The starting design was a nanobody that sat on Prp, a ribosomal-processing cysteine protease, with all three CDR loops engaged. CDR1 and CDR2 lay along a helix, while CDR3 reached from that helix to the neighbouring strands.

Target: MTSAKLTSKRDEQGKITYALDIKEHADESHVCFAISTLVHTVSDMVERLESSIDINPGDVVISFTSHPDNVNEMIYARIIYTFACKMLTILEEGYPKNIKVIMP

Starting nanobody: QVQLVESGGGLVQAGGSLRLSCAASGSLPDVLRMGWYRQAPGKQRELVAAIGPLGGTKYADSVKGRFTISRDNAKNTVYLQMNSLKPGDTAVYYCNLAGIEGDLLEAYWGQGTQVTVSS

Predicted complex (target, then binder):
């Protein structure tokens, strides 16, 4: 079973850090393919931000940060994170035995 | 901000039924999940039932076939129909909503409603 942990946090300066923490490989090929595609797409999109990308077999941690003095950066990061959250929750709804989405 | 208010708890004999309601009021986020959790004294909070963004439902194994979650979008209310109640169902039941509000993914919890099943 795959677990996907979703986090978002605003600090005192208004910086927002988003994180995706995905553990274990799915035993269902559709879930595995969908997660792999999401992970690599998010990774490619967030490398232009302050980010940390650690992708290993069965262990993915991606975090990215937007700064409040750059409105376009804030919107960009928010949209990427919102898409990832929605995709993962829809995937969990379709494959509840193969993926668990962990929210705050 | 959204606020969640549970109702429908109480004392019931084993084999009986209760219907819990959770009304969401205030400014609604972009909802990803709504559900019910429960916590018995000395135990960890556990998922009972959840309803996803496309209306799909999920149940704990211990309640499958006995409990039904449903949602009334017009009233922003989620329900938990609890049939064939057992003493082991005794717990505080919490409504939960997870959603995106502005830039952040937030979790919202009700205050809880007590369900007590007497043998």
């Amino acid at each position: 079973m795959t677990s996907a942990k979703l986090t978002s946090k605003r600090d005192e300066q208004g910086k927002i850090t988003y994180a995706l923490d995905i553990k274990e490989h799915a035993d269902e090929s559709h879930v595995c393919f969908a997660i792999s595609t999401l992970v690599h797409t998010v990774s490619d999109m967030v490398e232009r931000l302050e980010s940390s990308i650690d992708i290993n077999p069965g262990d993915v941690v991606i975090s990215f940060t937007s700064h409040p003095d750059n409105v376009n950066e804030m919107i960009y990061a928010r949209i990427i994170y919102t898409f990832a959250c929605k995709m993962l929750t829809i995937l969990e709804e379709g494959y509840p035995k193969n993926i668990k989405v962990i929210m705050p | 901000q959204v606020q969640l208010v549970e109702s429908g708890g109480g004392l019931v004999q084993a084999g009986g039924s209760l219907r819990l309601s959770c009304a969401a009021s205030g400014s609604l986020p972009d909802v990803l999940r709504m559900g019910w959790y429960r916590q018995a004294p000395g135990k960890q909070r556990e998922l009972v039932a959840a309803i996803g963004p496309l209306g799909g439902t999920k149940y704990a194994d211990s309640v499958k076939g006995r409990f039904t979650i449903s949602r009334d979008n017009a009233k922003n209310t989620v329900y938990l129909q609890m049939n064939s109640l057992k003493p082991g169902d005794t717990a505080v039941y919490y409504c939960n909503l997870a959603g995106i509000e502005g830039d952040l993914l937030e979790a919202y919890w009700g205050q809880g409603t007590q369900v007590t099943v007497s043998s």

Residues are numbered sequentially along each chain, not by an antibody scheme. All structures and affinities here were computed, and none came from an experiment. Each mutant was made from, and compared with, the best design so far, the incumbent.

The first mutant was R33L. The nanobody's Arg33 formed a salt bridge with the target's Glu92, hydrogen-bonded to the backbone of Val101 and lay against Met103. Predicted affinity was far lower, and no reliable binding mode emerged. Leucine can offer neither the charge nor the hydrogen bond, so this polar anchor probably helped to locate the nanobody.

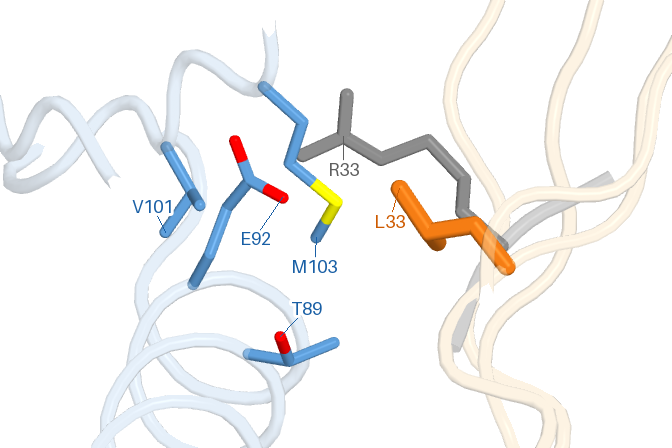
R33L beside Thr89, Glu92, Val101 and Met103, with the old side chain in gray, the new one in orange and target residues in blue. In every panel, a dashed line is a polar contact in that particular model; the description keeps to bonds found in a majority of the models.

In L54R+G102S+L105V, the original Leu54 had rested on the target's Ile90 and Glu93, Gly102 had grazed Arg78, and Leu105 had nestled among Leu6, Tyr81, Met103 and Pro104, its backbone bonded to Ser8. This mutant had much lower predicted affinity and an uncertain placement. Shortening Leu105 may have underfilled a hydrophobic site, though the mutations could not be separated.

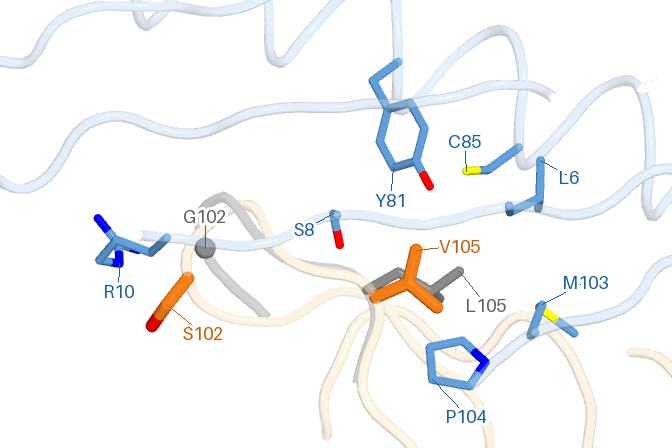
L105V and G102S near the target's Leu6, Ser8, Tyr81, Met103 and Pro104.

G102S+D103G+L104F rewrote the tip of CDR3. Beside Gly102, Asp103 had paired with the target's Arg10 and Arg78, touched Ile16 and made a backbone hydrogen bond to Tyr18, while Leu104 covered Ser8, Lys9 and Arg10. Predicted affinity fell. Ser102 still only brushed Arg78, Gly103 made a backbone bond to Ser8, and Phe104 shifted toward Ile16. The nanobody's Leu105 lost its hold on Ser8 and Tyr81. Giving up the salt bridges was a plausible cost.

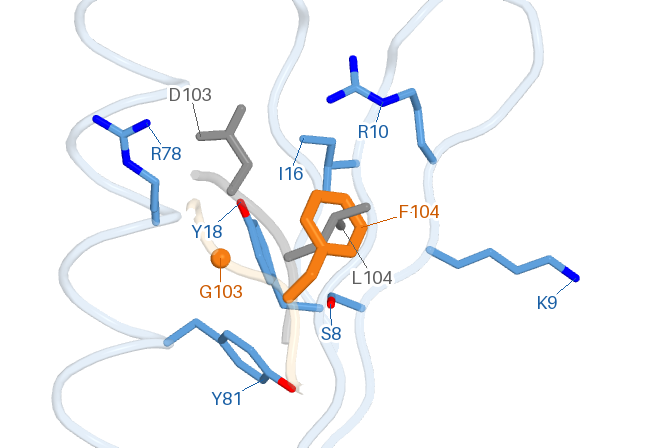
D103G and L104F with the target's Ser8, Arg10, Ile16, Tyr18 and Arg78.

L32W+R33P+L104Y replaced Leu32, which lay across the target's Lys86, Thr89 and Met103, along with the Arg33 anchor and Leu104 on the strand. The result was far lower predicted affinity, without a trustworthy pose. Losing Arg33 might have sufficed, as it had before, and proline would also have constrained the loop.

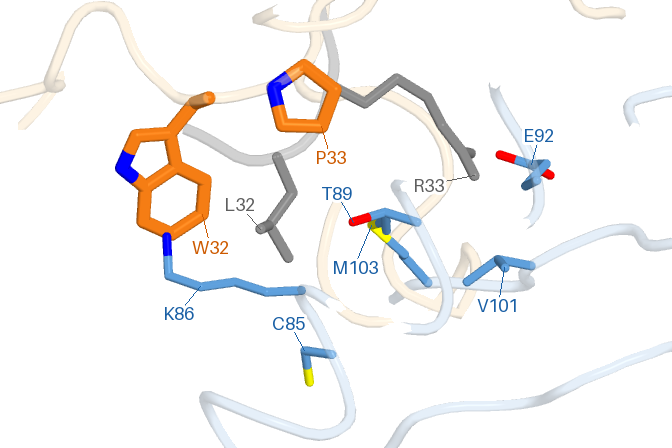
L32W and R33P, overlaid on the earlier design's pose, near the target's Lys86, Thr89, Glu92 and Met103.

L32T changed only the leucine spanning the target's Lys86, Thr89 and Met103. Predicted affinity dropped steeply, and the complex could not be modelled with confidence. Threonine is shorter, branched close to the backbone and partly polar, so it probably could not cover that largely nonpolar surface.

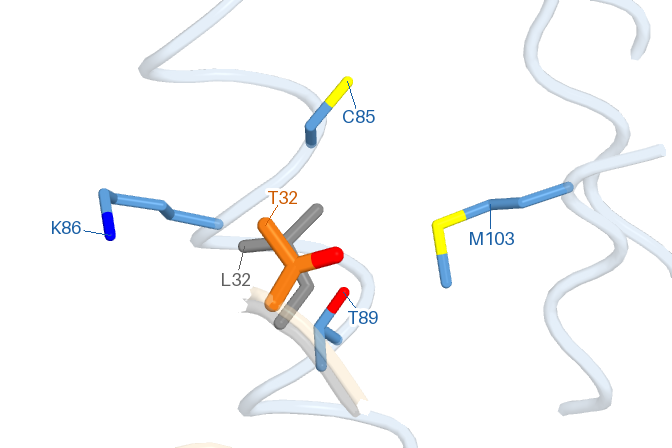
L32T against the target's Cys85, Lys86, Thr89 and Met103.

G55K put a side chain on a CDR2 glycine whose backbone hydrogen-bonded to the target's Glu93. Predicted affinity was essentially unchanged, and the starting design remained the incumbent. Lys55 kept the backbone bond but formed no salt bridge, which suggested that its side chain contributed little despite the nearby acid.

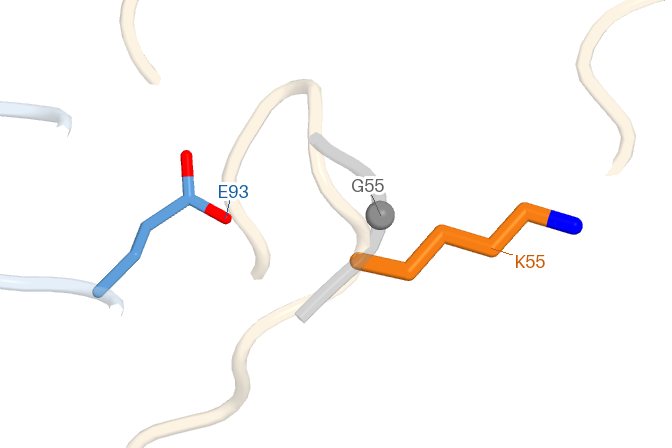
G55K next to the target's Glu93.

D30T+G56A+L105H touched every loop. Asp30 had paired with the target's Lys86, Gly56 had made a backbone bond to Glu93, and Leu105 had filled the site by Leu6 and Tyr81. Affinity was predicted to be far lower, with no dependable docking. A lost salt bridge and a polar ring in a greasy site were both possible causes.

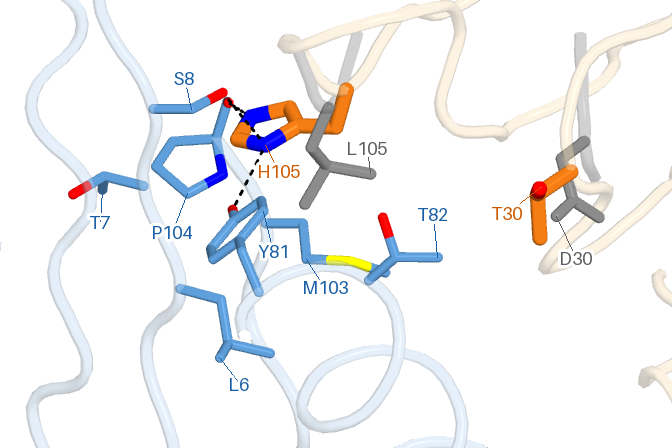
L105H and D30T near the target's Leu6, Ser8, Tyr81, Thr82 and Met103.

Next came A98V+G99Q+E101D in CDR3. Ala98 touched the target's Met103, whereas Gly99 and Glu101 made no lasting contact. Predicted affinity was higher, and this mutant became the incumbent. Val98 stayed on Met103, and Gln99 and Asp101 remained clear of the target. The nanobody's Leu32 came away from Thr89, and Leu105 from Met103. A snugger valine or a stiffer loop might have helped, but the contacts singled out no mutation.

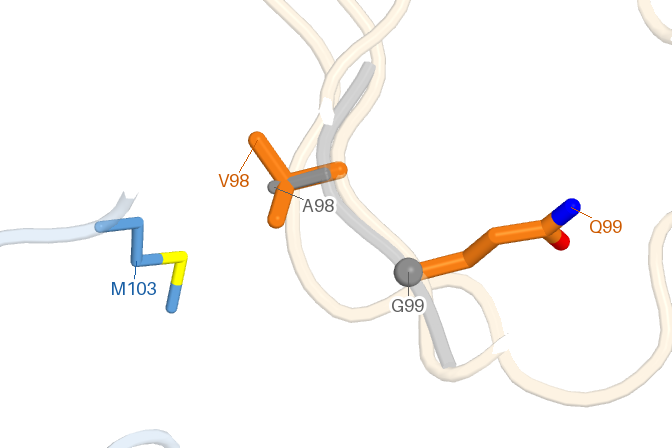
A98V and G99Q near the target's Met103.

V98I enlarged the new valine resting on the target's Met103. It made no appreciable difference to predicted affinity and was not kept. Ile98 met the same methionine, and the nanobody's Leu104 settled against Arg10. Either branched side chain apparently served.

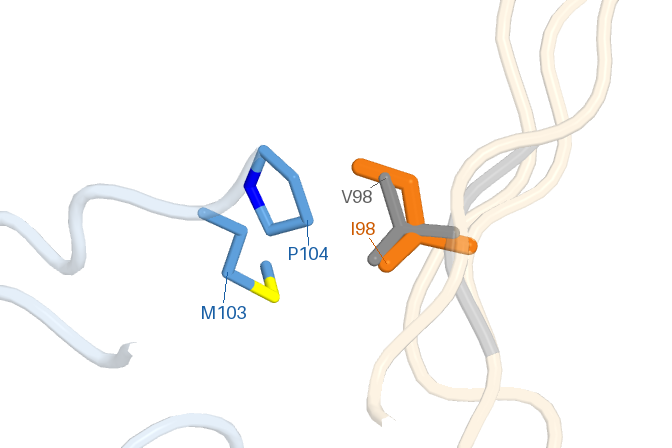
V98I beside the target's Met103 and Pro104.

D30S+G52R+K58Y altered Asp30, the partner of the target's Lys86; Gly52, which just reached Glu93; and Lys58, which had no persistent contact. Predicted affinity was lower. Arg52 paired with Glu93 and touched Ile90, and Tyr58 found Pro96, but Ser30 scarcely met Lys86. Elsewhere the nanobody's Arg33 lost its bond to Val101, Pro53 left Thr89 and Leu54 left Ile90. The new contacts seemed to come at the expense of better ones.

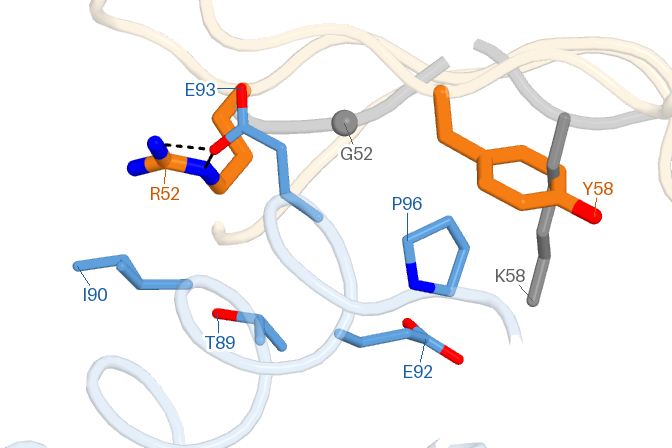
G52R and K58Y with the target's Thr89, Ile90, Glu93 and Pro96.

L32V+G55R+G56I shortened the leucine on the target's Lys86 and Met103 and replaced the glycines bonded to Glu93. A large fall in predicted affinity followed. Val32 traded Lys86 for Thr89, and the nanobody's Pro53 lost Thr89. Arg55 and Ile56 kept their backbone bonds, with Ile56 also pressing on Glu93. Since lysine had been tolerated at 55, the short valine or the bulky isoleucine seemed likelier causes.

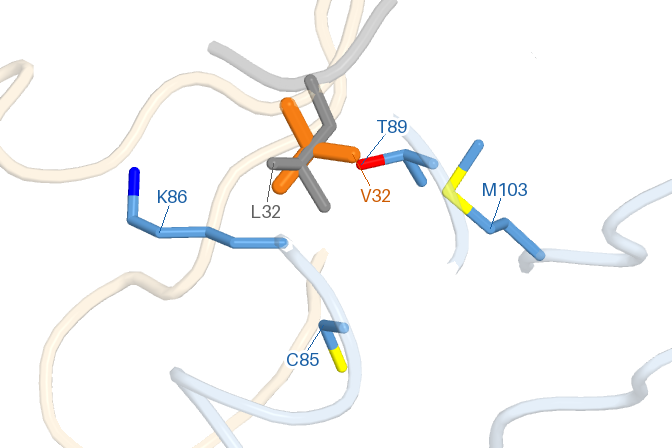
L32V facing the target's Cys85, Lys86, Thr89 and Met103.

M34E changed a CDR1 methionine that had no sustained contact with the target. Predicted affinity rose, making this the incumbent, with the CDR3 mutations carried along. Glu34 did not engage the target either, so the contacts left the gain unexplained. This position usually faces the nanobody's core, where a charge would warrant a check on folding.

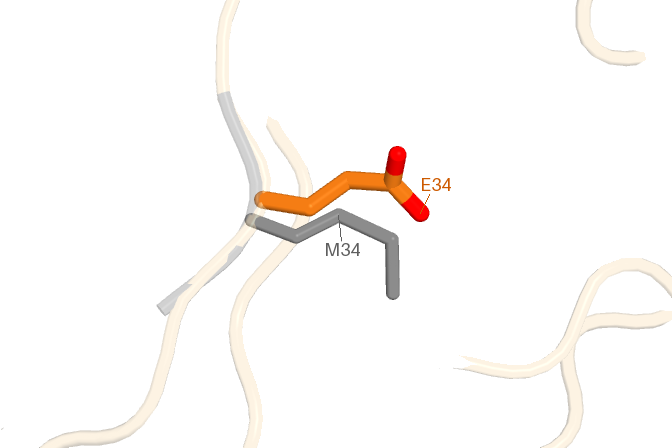
M34E, with no target residue close enough to be drawn.

G102W placed a large ring where glycine had skimmed the target's Arg78. The mutant came out lower in predicted affinity. Trp102 made a backbone hydrogen bond to Arg78, but that arginine now paired with the nanobody's Asp30 in place of Asp103, and Leu105 lost the target's Tyr81. The bulk probably disturbed the seating of CDR3.

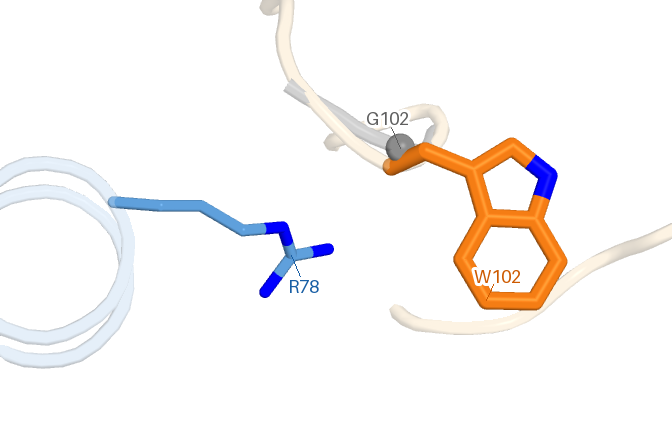
G102W beside the target's Arg78.

D30T+G55Y+D103W replaced Asp30, paired with the target's Lys86; Gly55, bonded to Glu93; and Asp103, held between Arg10 and Arg78. Predicted affinity was far lower, and no convincing pose was found. Removing both acids would have left that basic surface without its partners, although the individual shares were unknown.

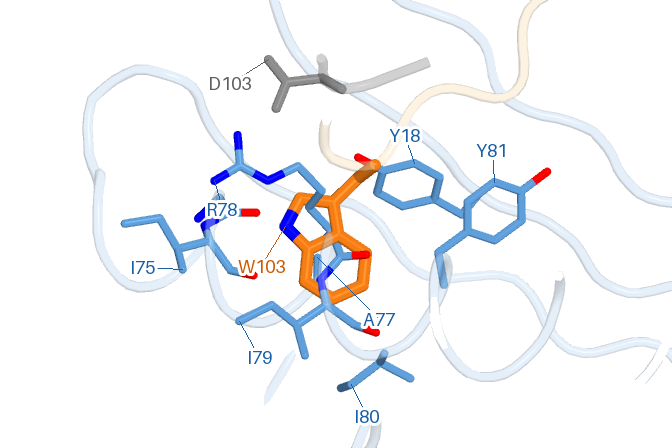
D103W, overlaid on the earlier design's pose, near the target's Tyr18, Met74, Arg78 and Tyr81.

L54Y swapped the leucine lying on the target's Ile90 and Glu93 for an aromatic. Predicted affinity held level, and the incumbent stayed. Tyr54 reproduced the packing and the backbone bond to Glu93, while the nanobody's Leu32 slipped off Lys86. This spot seemed to have room for a ring without rewarding it.

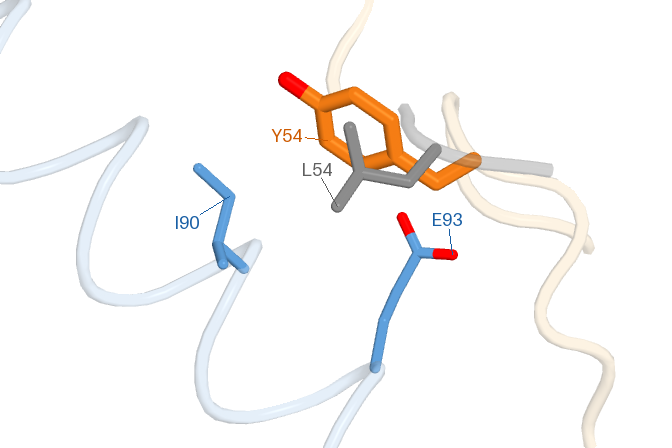
L54Y against the target's Ile90 and Glu93.

G52I altered, by itself, the glycine in fleeting contact with the target's Glu93. Predicted affinity was much lower. Ile52 leaned on Glu93 and the nanobody's Lys58 gained a salt bridge to Glu92, but Arg33 lost its bond to Val101 and Pro53 lost Thr89. The same losses had accompanied Arg52, suggesting that a large side chain here wedged the loops off the helix.

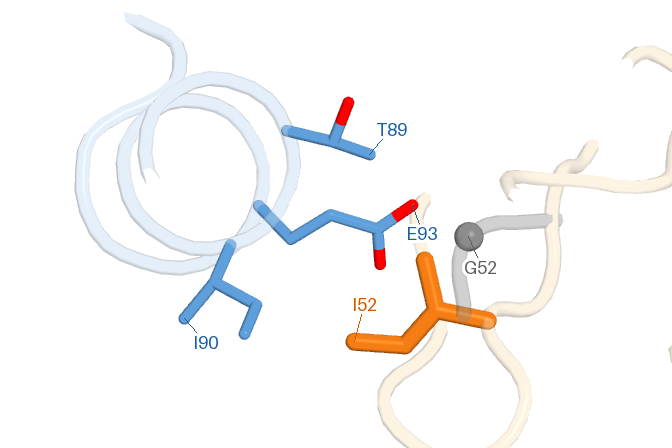
G52I near the target's Thr89, Ile90 and Glu93.

G56Y replaced another glycine whose backbone bonded to the target's Glu93. Here predicted affinity declined. Tyr56 kept that bond and added contact with Glu93 and Gly94, so the contacts did not account for the loss. The turn may have needed glycine's backbone freedom, consistent with the poorer mutants carrying alanine or isoleucine there.

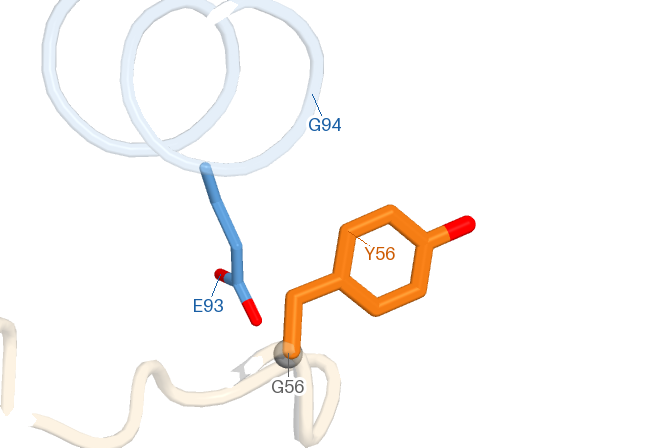
G56Y with the target's Glu93 and Gly94.

L104Y changed only the leucine along the target's Ser8, Lys9 and Arg10. The mutant was predicted to have far lower affinity. Tyr104 hydrogen-bonded to Arg10 and lay on it and Ile16, leaving Ser8 and Lys9. The nanobody's Asp103 lost its salt bridge to Arg10, Ala107 left Pro104, and Pro53 left Thr89. Like Phe104 earlier, the ring moved toward Ile16, probably unsettling the loop tip.

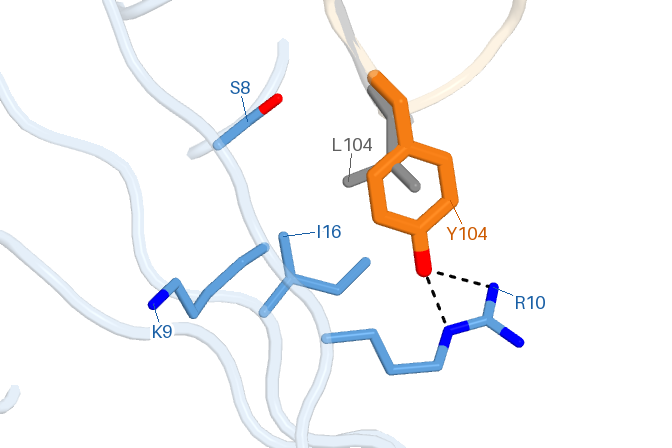
L104Y beside the target's Ser8, Lys9, Arg10 and Ile16.

D30E+L32F+G55S changed Asp30, paired with the target's Lys86; Leu32, now on Cys85, Lys86 and Met103; and Gly55, bonded to Glu93. Predicted affinity was about the same, and the mutant was not adopted. Glu30 kept the salt bridge and touched Thr82, Phe32 added Thr89 to the leucine's partners, and Ser55 retained the backbone bond. Each replacement apparently preserved the essential chemistry, though offsetting effects were possible.

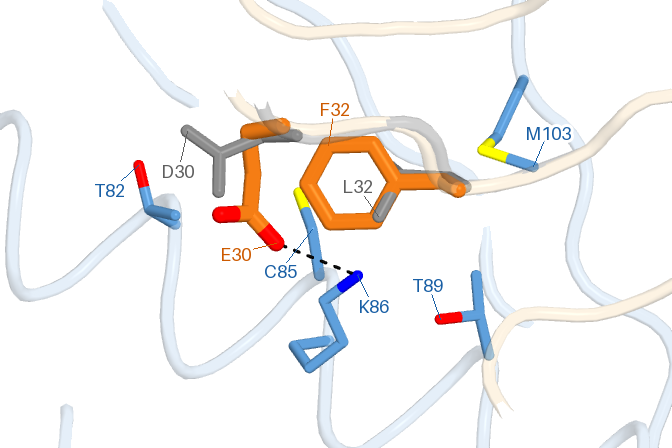
L32F and D30E with the target's Thr82, Cys85, Lys86, Thr89 and Met103.

The best design overall carried M34E+A98V+G99Q+E101D. Its predicted affinity was far higher than the starting design's, and its interface was modelled with confidence. Among the mutated residues, only Val98 touched the target.

Final nanobody: QVQLVESGGGLVQAGGSLRLSCAASGSLPDVLREGWYRQAPGKQRELVAAIGPLGGTKYADSVKGRFTISRDNAKNTVYLQMNSLKPGDTAVYYCNLVQIDGDLLEAYWGQGTQVTVSS

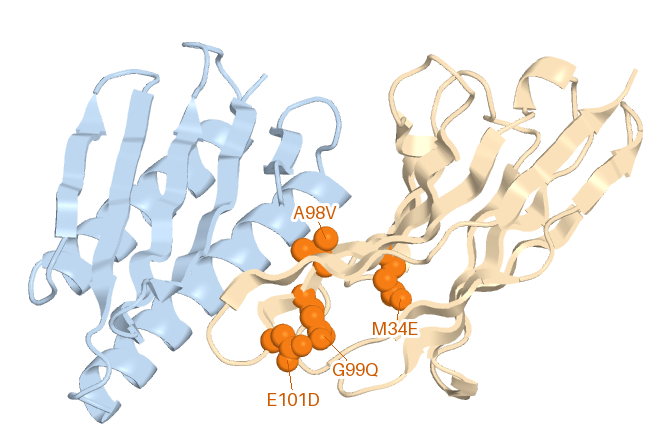
The whole final complex, with the target in pale blue, the nanobody in pale orange and the mutated side chains as orange spheres.

The predictions favored a binder that met the target's charges with Arg33 against Glu92 and the Val101 backbone, Asp103 between Arg10 and Arg78, and an acid at 30 against Lys86. The arginine had the firmest evidence, since the acids were changed only in combination. Between these anchors, the models preferred a sizeable hydrophobic residue at binder position 32, leucine or perhaps phenylalanine, and accepted valine or isoleucine at 98, both positions bearing on the target's Met103. Leucine suited 104 along the strand and 105 by the target's Leu6 and Tyr81, while leucine or tyrosine served at 54 over Ile90. The nanobody's Ile100, never varied, covered Thr82 and Cys85.

CDR2 gripped the target's Glu93 through its backbone, with glycine favored at 52 and 56 and more latitude at 55. The changes to avoid, by these predictions, were bulk at 52, 56 or 102, an aromatic at 104, a short side chain at 32, and any new contact that displaced an existing salt bridge or backbone hydrogen bond.